Biochemist: The target is a transcriptional regulator, and the binder is an 87-residue helical minibinder.

Target sequence: MSKYEKSCLIRGDGGRAIRGILDRIGDKWSLLIVATLDDSPLRFSQLQTRVTGISQRMLTRTLRNLERDGLVSRTAYAEVPPRVEYELTATGRTLIGPAVTLAEWAVDYNPEIEEHQAAYDARPDRPGRRVTPRDGAL

Starting binder: SAEAMAELDALFLEALLMYLLYLYTFRRIEAEPSEENEAKLAKYGGIVEGYLDRVQNHLEDNGIDDGDAISFHNLVSSWYFTLKAKR

The two are predicted to dock like this:
């Protein structure tokens, strides 16, 4: 611990990168847009059509955040009128797999987790007072 | 309220993640048929449908008429049922 703290000191860029990725996995619009772009590059209007009912404000904000995180690239082609396309970066293409794997793990282990929760809750000398841990996604 | 919207966002994320798991399992079966993955697909589909129902109930119970929230629910529901219909 002390060596790690000395190496990272007060704030590490790796820590901010990790937080950014966790925020994207935990953001429904970001994950949805990444999933929509998985097949091919799309223009803004094509994204609006595929994500029926998304507001322009929400789509703009989501794409900006994904571009800032390096998960989506924006390319402006010099055409008349100009054409702008959004595409998953190599990093962005790898995002859905881990998210799906985590969901699968949760489903696979939920019965075991529930057994442990029940056993814990049945203990007569329950250690400390806490609200029951967050329910699994089931 | 802010609490109702936060709970809705969590339900949406859970529904979307389960839909993606359903989709990827569907794709695995298409690439290589598997009785194990067929059983998983049926299980995941039931979970997706459960979350879509919970989202709908939450929208109704809290009187949420937010356009983005309704659109998100309709979209994921449409994606799921379109894919399910291919079975």
């Amino acid at each position: 611990m002390s060596k790690y703290e000395k190496s990272c000191l007060i704030r590490g860029d790796g820590g901010r990168a990790i937080r950014g990725i966790l925020d994207r996995i935990g953001d429904k619009w970001s994950l949805l847009i990444v999933a929509t772009l998985d097949d091919s590059p799309l223009r803004f209007s094509q994204l609006q059509t595929r994500v029926t009912g998304i507001s322009q404000r929400m789509l703009t904000r989501t794409l900006r955040n994904l571009e800032r995180d390096g998960l989506v690239s924006r390319t402006a082609y010099a055409e008349v009128p100009p054409r702008v396309e959004y595409e998953l970066t190599a990093t962005g293409r790898t995002l859905i797999g881990p998210a799906v794997t985590l969901a699968e793990w949760a489903v696979d282990y939920n019965p075991e987790i529930e057994e442990h929760q029940a056993a814990y809750d049945a203990r007569p000398d329950r250690p400390g007072r806490r609200v029951t841990p967050r329910d699994g996604a089931l | 309220s802010a609490e109702a919207m936060a709970e809705l966002d969590a339900l949406f994320l859970e529904a979307l993640l389960m839909y993606l798991l359903y989709l990827y399992t569907f794709r695995r079966i298409e690439a290589e048929p598997s009785e194990e993955n067929e059983a998983k697909l049926a299980k995941y589909g039931g979970i997706v449908e459960g979350y879509l129902d919970r989202v709908q109930n939450h929208l109704e119970d809290n009187g949420i008429d937010d356009g983005d929230a309704i659109s998100f629910h309709n979209l994921v529901s449409s994606w799921y049922f379109t894919l399910k219909a291919k079975r």

What does the site look like?

Structural biologist: It is mostly helical. The target presents nonpolar Trp29, Leu31, Leu32, Val100 and Val107, charged Lys28, Asp38 and Glu104, and a loop from Val51 to Ser55. All the structures and binding effects we discuss are computed, not measured.

Biochemist: What do Leu13Gln and Ile47Trp do to the starting binder?

Structural biologist: That design is predicted to bind more weakly. In helix 1, Gln13 keeps leucine's contact with target Gly26 and hydrogen-bonds to its backbone. In helix 2, Trp47 retains target Val107 and adds Asn110. These contacts don't explain the loss.

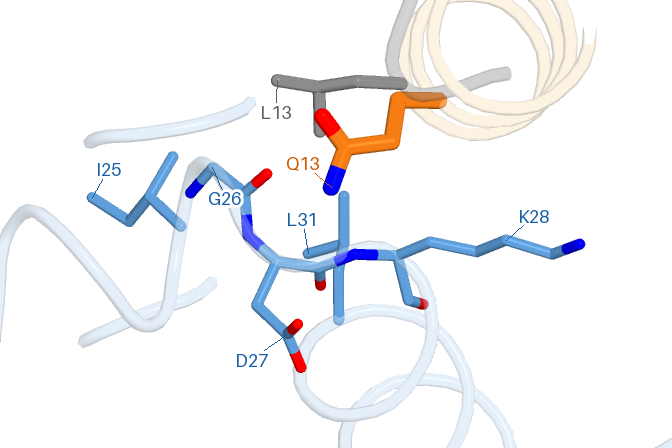
Leu13Gln near target Gly26 and Lys28, with the old side chain gray, the new one orange and target residues blue. Dashes in these pictures mark polar contacts in a single prediction; some don't hold up in repeat predictions, and the text doesn't count them.

Biochemist: What about Leu13Glu with Leu20Arg?

Structural biologist: The pair is computed to be strongly unfavorable. The binder shifts, with Glu13 moving from target Gly26 to Lys28, and Arg20 leaving target Leu31 for Ala35 and a salt bridge with Asp39. Charges probably substitute poorly for leucine's nonpolar packing.

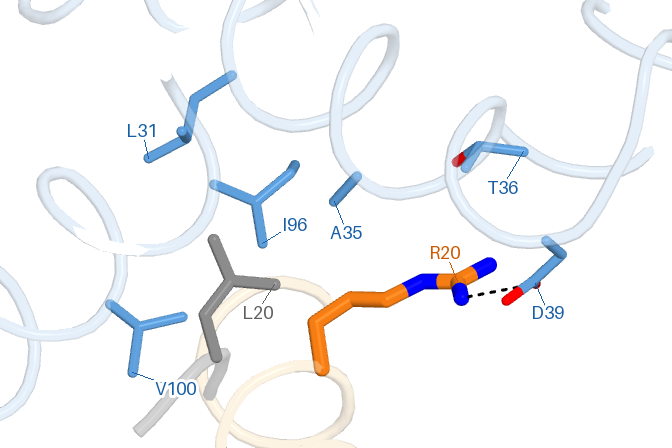
Leu20Arg near target Leu31, Ala35 and Asp39.

Biochemist: And Asp68Glu with Leu75Ile, in helix 3?

Structural biologist: This is predicted to bind more tightly and becomes the best design so far. The longer Glu68 stays against target Trp29 and adds hydrogen bonds to Ser55, while Ile75 keeps leucine's contacts with target Leu32 and Val51. Either substitution could be responsible, and both carry forward.

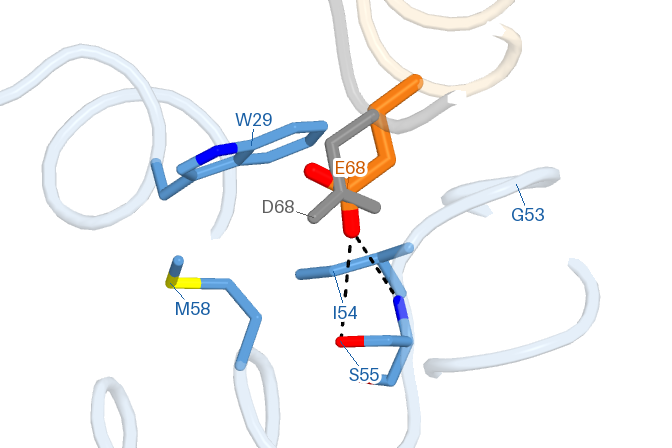
Asp68Glu near target Trp29 and Ser55.

Biochemist: How does Leu13Asp fare on that background?

Structural biologist: It is predicted to bind much more weakly. Leucine rests against target Gly26, whereas aspartate hardly reaches Gly26 or Lys28. A short, charged side chain likely pays to shed water while getting little packing in return.

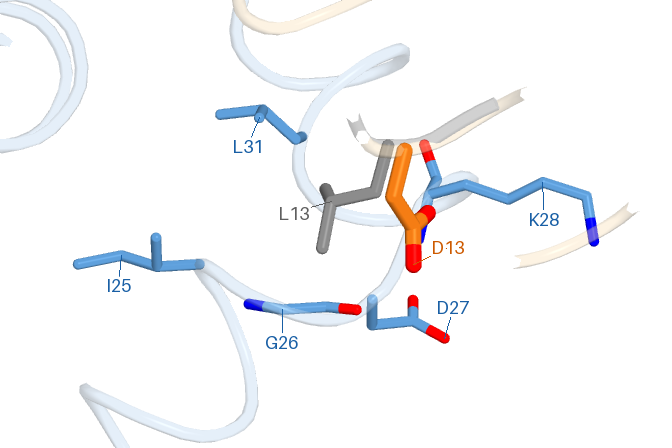
Leu13Asp near target Gly26 and Lys28.

Biochemist: Suppose we combine Asp9Gln, Phe12Met, Met18Tyr and Arg27His.

Structural biologist: Predicted binding is about the same, so they aren't kept. Gln9 turns a salt bridge with target Lys28 into a hydrogen bond, and Met12 still touches that lysine. Tyr18 adds target Ala103 alongside Val107, while His27 loses the salt bridge to target Asp38. Gains and losses may cancel, or each may be small.

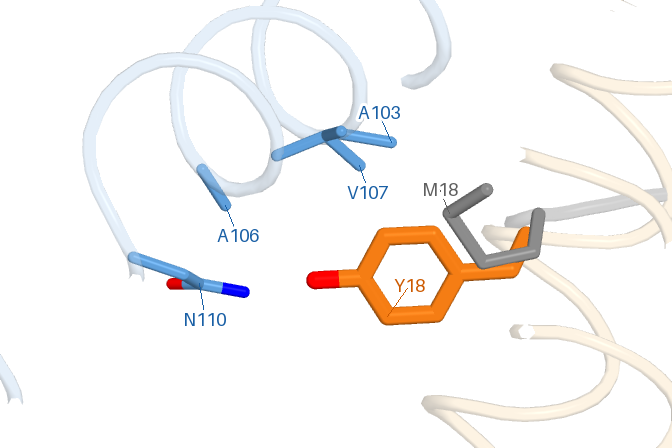
Met18Tyr near target Ala103 and Val107.

Biochemist: What happens with Leu13Phe, Leu20Tyr, Arg27Met and Glu68Arg?

Structural biologist: Together they are computed to be unfavorable. The binder repositions: Phe13 leaves target Gly26 for Lys28, Trp29 and Leu32, and Tyr20 exchanges target Leu31 and Ile96 for Leu32 and Ala35. Met27 cannot form the salt bridge with target Asp38, and Arg68 loses target Trp29 and Ser55. The bulkier rings may displace helix 1, but no single cause is isolated.

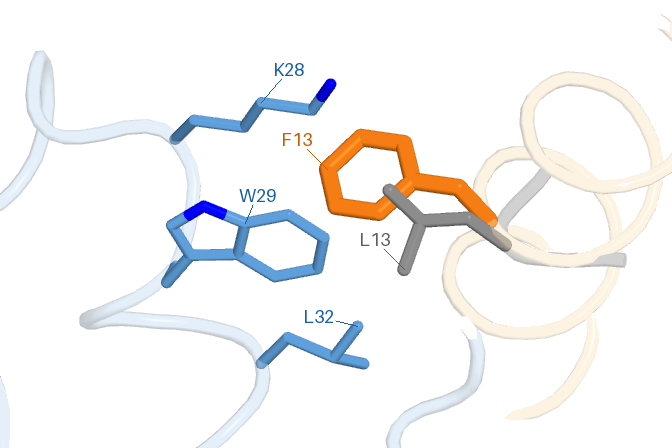
Leu13Phe near target Lys28, Trp29 and Leu32, with the old binder overlaid on the new pose.

Biochemist: And Leu16Ala with Leu20Ala?

Structural biologist: That design is predicted to bind far more weakly. Both leucines contact target Leu31, with Leu16 also covering target Leu32 and Leu20 reaching target Ile96. The alanines only graze the surface, probably leaving this hydrophobic patch underfilled.

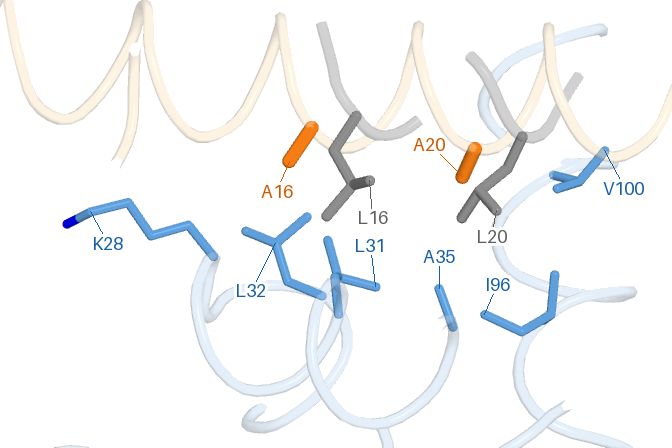
Leu16Ala and Leu20Ala near target Leu31, Leu32, Ile96 and Val100.

Biochemist: What does Leu17Pro do?

Structural biologist: It is computed to be unfavorable. Proline keeps leucine's contact with target Leu31 but loses Ala99. It also lacks the backbone NH needed for helical hydrogen bonding, so it may disturb helix 1.

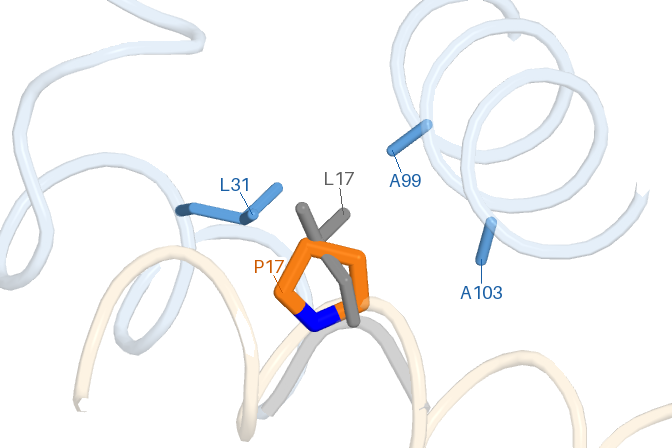
Leu17Pro near target Leu31 and Ala99.

Biochemist: How about Tyr24Trp?

Structural biologist: Predicted binding hardly changes, and tyrosine stays. Tryptophan retains target Ile96 and Val100 and adds Gly97, but binder Leu21 and Trp79 lose some packing. The larger ring seems to offer no net benefit.

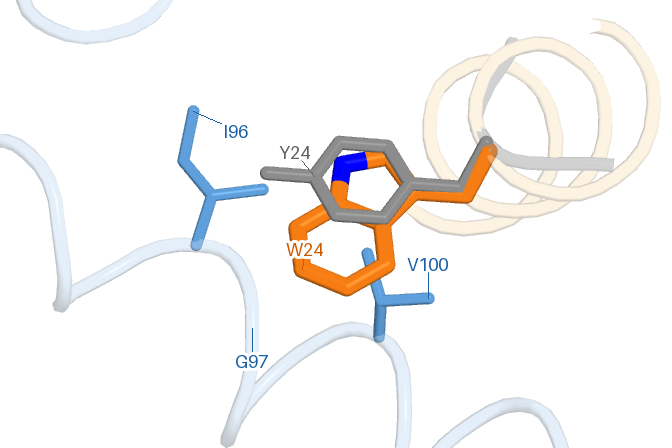
Tyr24Trp near target Ile96, Gly97 and Val100.

Biochemist: And Phe72Asp, in helix 3?

Structural biologist: The substitution is computed to be very unfavorable. Phenylalanine lies against target Lys28, Trp29 and Leu32, whereas aspartate only forms a salt bridge with the lysine. Binder Glu68 also loses its hydrogen bonds to target Ser55. An ion pair apparently cannot replace the ring's broad packing.

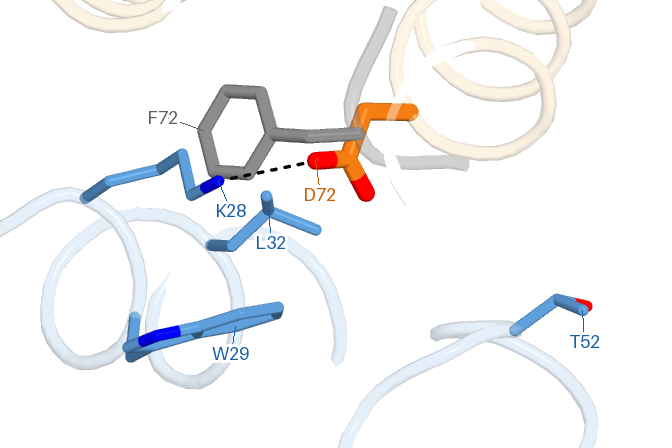
Phe72Asp near target Lys28, Trp29 and Leu32.

Biochemist: What about Glu68Met?

Structural biologist: It is predicted to bind about equally well, so glutamate remains. Methionine preserves the contact with target Trp29 without hydrogen-bonding to Ser55. Those bonds may add little overall, or nonpolar packing may compensate.

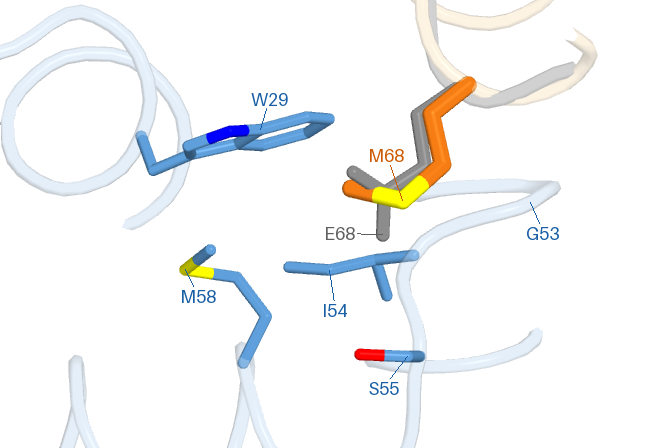
Glu68Met near target Trp29 and Ser55.

Biochemist: Arg27Glu reverses a charge. What follows?

Structural biologist: The computed effect is roughly neutral, and arginine stays. The salt bridge to target Asp38 disappears, and glutamate finds no lasting partner. That suggests the bridge contributes little.

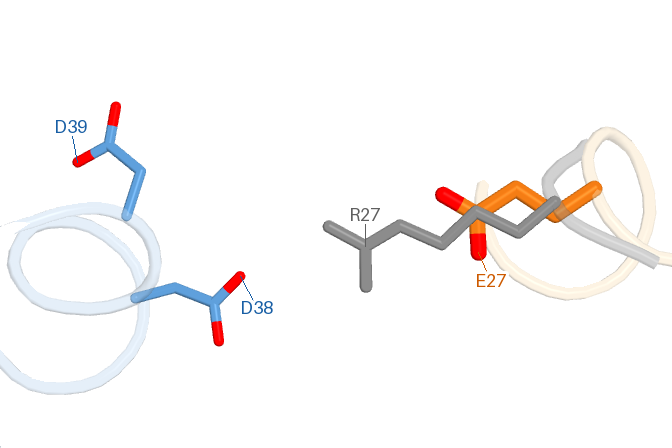
Arg27Glu near target Asp38 and Asp39.

Biochemist: Take Tyr24Arg, Glu68Asp, Ser71Ala and Val76Met together.

Structural biologist: This design is predicted to bind more tightly, making it the best design so far. Arg24 gives up target Ile96 but keeps Val100, hydrogen-bonds to Thr101 and pairs with Glu104. Its long stem and charged tip plausibly suit that mixed surface. Asp68 retains target Trp29 and Ser55 and adds Met58. Ala71 trades a backbone hydrogen bond with target Thr52 for contact with Gly53, while Met76, like valine, only brushes target Leu32. The credit belongs to the set, and all four carry forward.

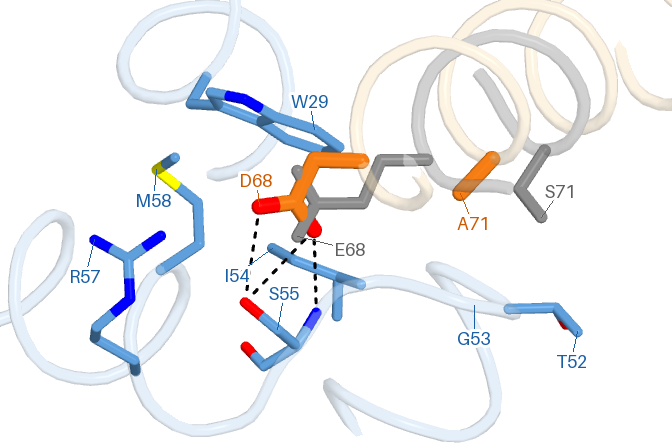
Glu68Asp and Ser71Ala near target Trp29, Gly53, Ser55 and Met58.

Biochemist: From there, what do Leu16Trp and Ile75Tyr do?

Structural biologist: They are computed to be strongly unfavorable. Both keep their old partners, with Trp16 adding target Ala35, and Tyr75 adding target Arg50 and a hydrogen bond to Thr36. However, binder Leu17 loses target Leu31. The rings may crowd the area around target Leu32, though the contacts alone don't explain so large a drop.

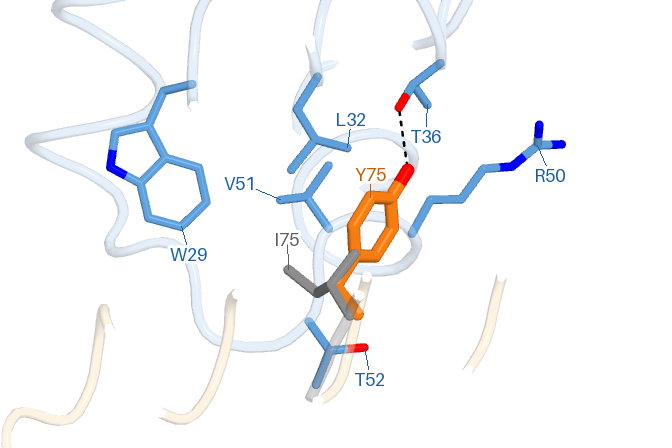
Ile75Tyr near target Leu32, Thr36, Arg50 and Val51.

Biochemist: And Phe12Ile with Ala71Ser?

Structural biologist: The design is predicted to bind more weakly. Ile12 still meets target Lys28, and Ser71 still meets target Gly53. With the partners unchanged, the cause is unclear.

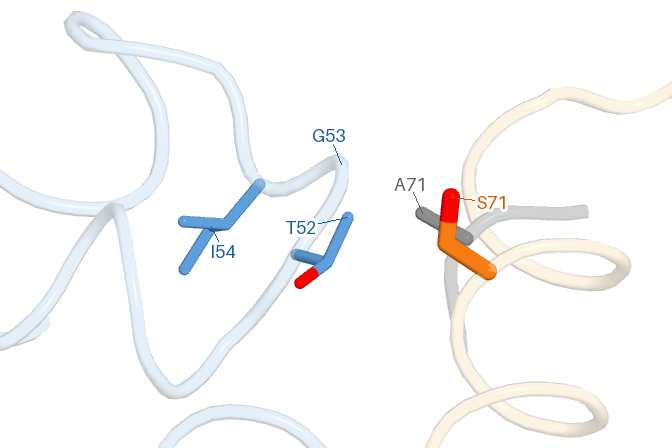
Ala71Ser near target Thr52, Gly53 and Ile54.

Biochemist: What about Phe12Ser alone?

Structural biologist: It is computed to be favorable and joins the best design so far. Serine keeps the contact with target Lys28, which binder Leu13 now also reaches, although binder Asp68 loses target Trp29. A small polar residue may accommodate the lysine better than a bulky nonpolar one.

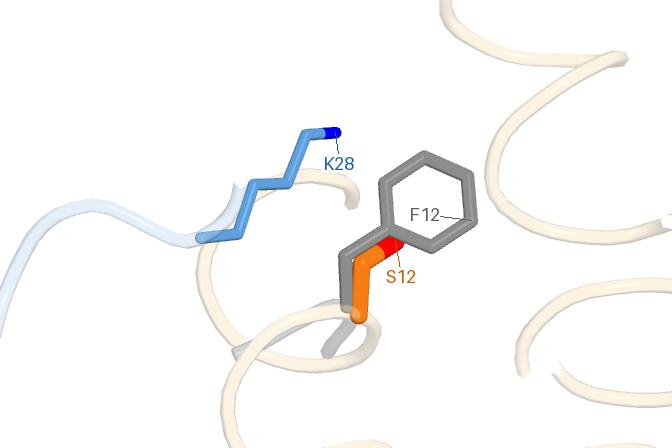
Phe12Ser beside target Lys28.

Biochemist: How do Arg28Lys and Leu59Met compare?

Structural biologist: Predicted binding is essentially unchanged, and neither is kept. At binder position 28, lysine, like arginine, only skims target Glu104. Position 59 has no persistent target contact with either side chain.

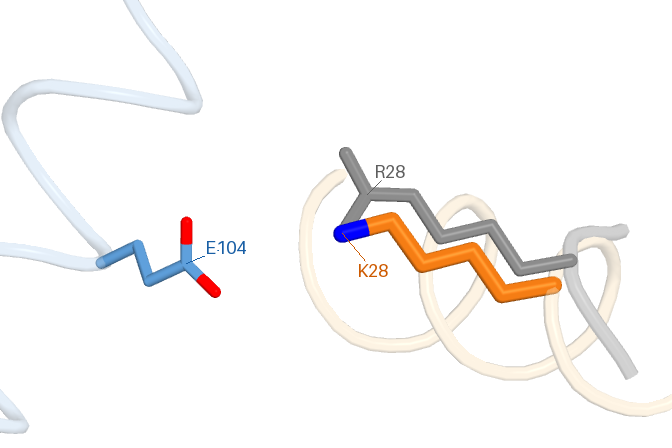
Arg28Lys near target Glu104.

Biochemist: And Met18Ile, Lys43Leu, Gly67Pro and Tyr80Phe?

Structural biologist: They are computed to make little difference and aren't adopted. Ile18 has less contact with target Val107 than methionine does, and the other positions have little or none with the target before or after. Binder Ile75 gains target Trp29, while binder Arg24 loses its hydrogen bond to target Thr101.

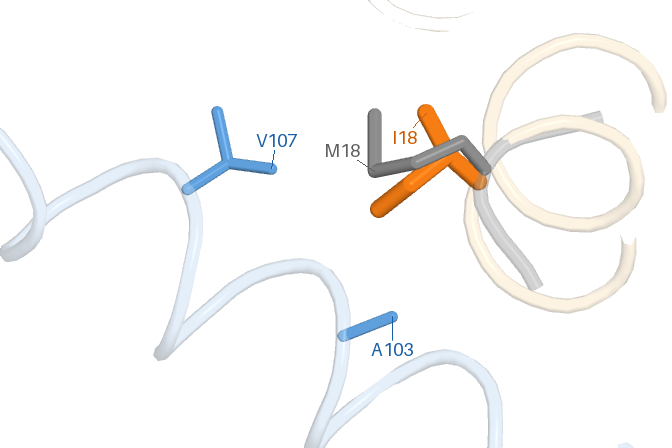
Met18Ile near target Ala103 and Val107.

Biochemist: Which design is best overall?

Structural biologist: The one carrying Phe12Ser, Tyr24Arg, Ser71Ala, Leu75Ile and Val76Met, with position 68 back at aspartate. It is predicted to bind far more tightly than the start.

Its sequence: SAEAMAELDALSLEALLMYLLYLRTFRRIEAEPSEENEAKLAKYGGIVEGYLDRVQNHLEDNGIDDGDAIAFHNIMSSWYFTLKAKR

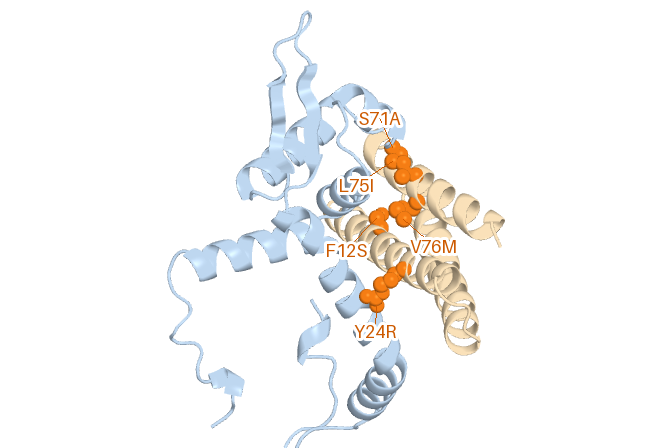
The final complex, with the target pale blue, the binder pale orange and side chains that differ from the start as orange spheres.

Biochemist: So what does this target want from a binder?

Structural biologist: The predictions favor a well-fitted hydrophobic core. That means binder leucines at 13, 16, 17 and 20 against target Gly26, Leu31, Leu32, Ala99 and Val100, aromatic Phe72 across target Lys28, Trp29 and Leu32, and aliphatic Ile75 against target Leu32 and Val51. Around that core, they favor a small serine at binder position 12 and, as part of a combination, Arg24 facing target Glu104 with Asp68 and Ala71 along the target's loop. Binder position 27 is tolerant.

They disfavor aspartate at 13 or 72 and proline at 17. Judging from combined substitutions, they also disfavor charges at 13 and 20, alanines at 16 and 20, and large rings at 16 and 75. Extra hydrogen bonds or salt bridges are not expected to make up for lost core packing.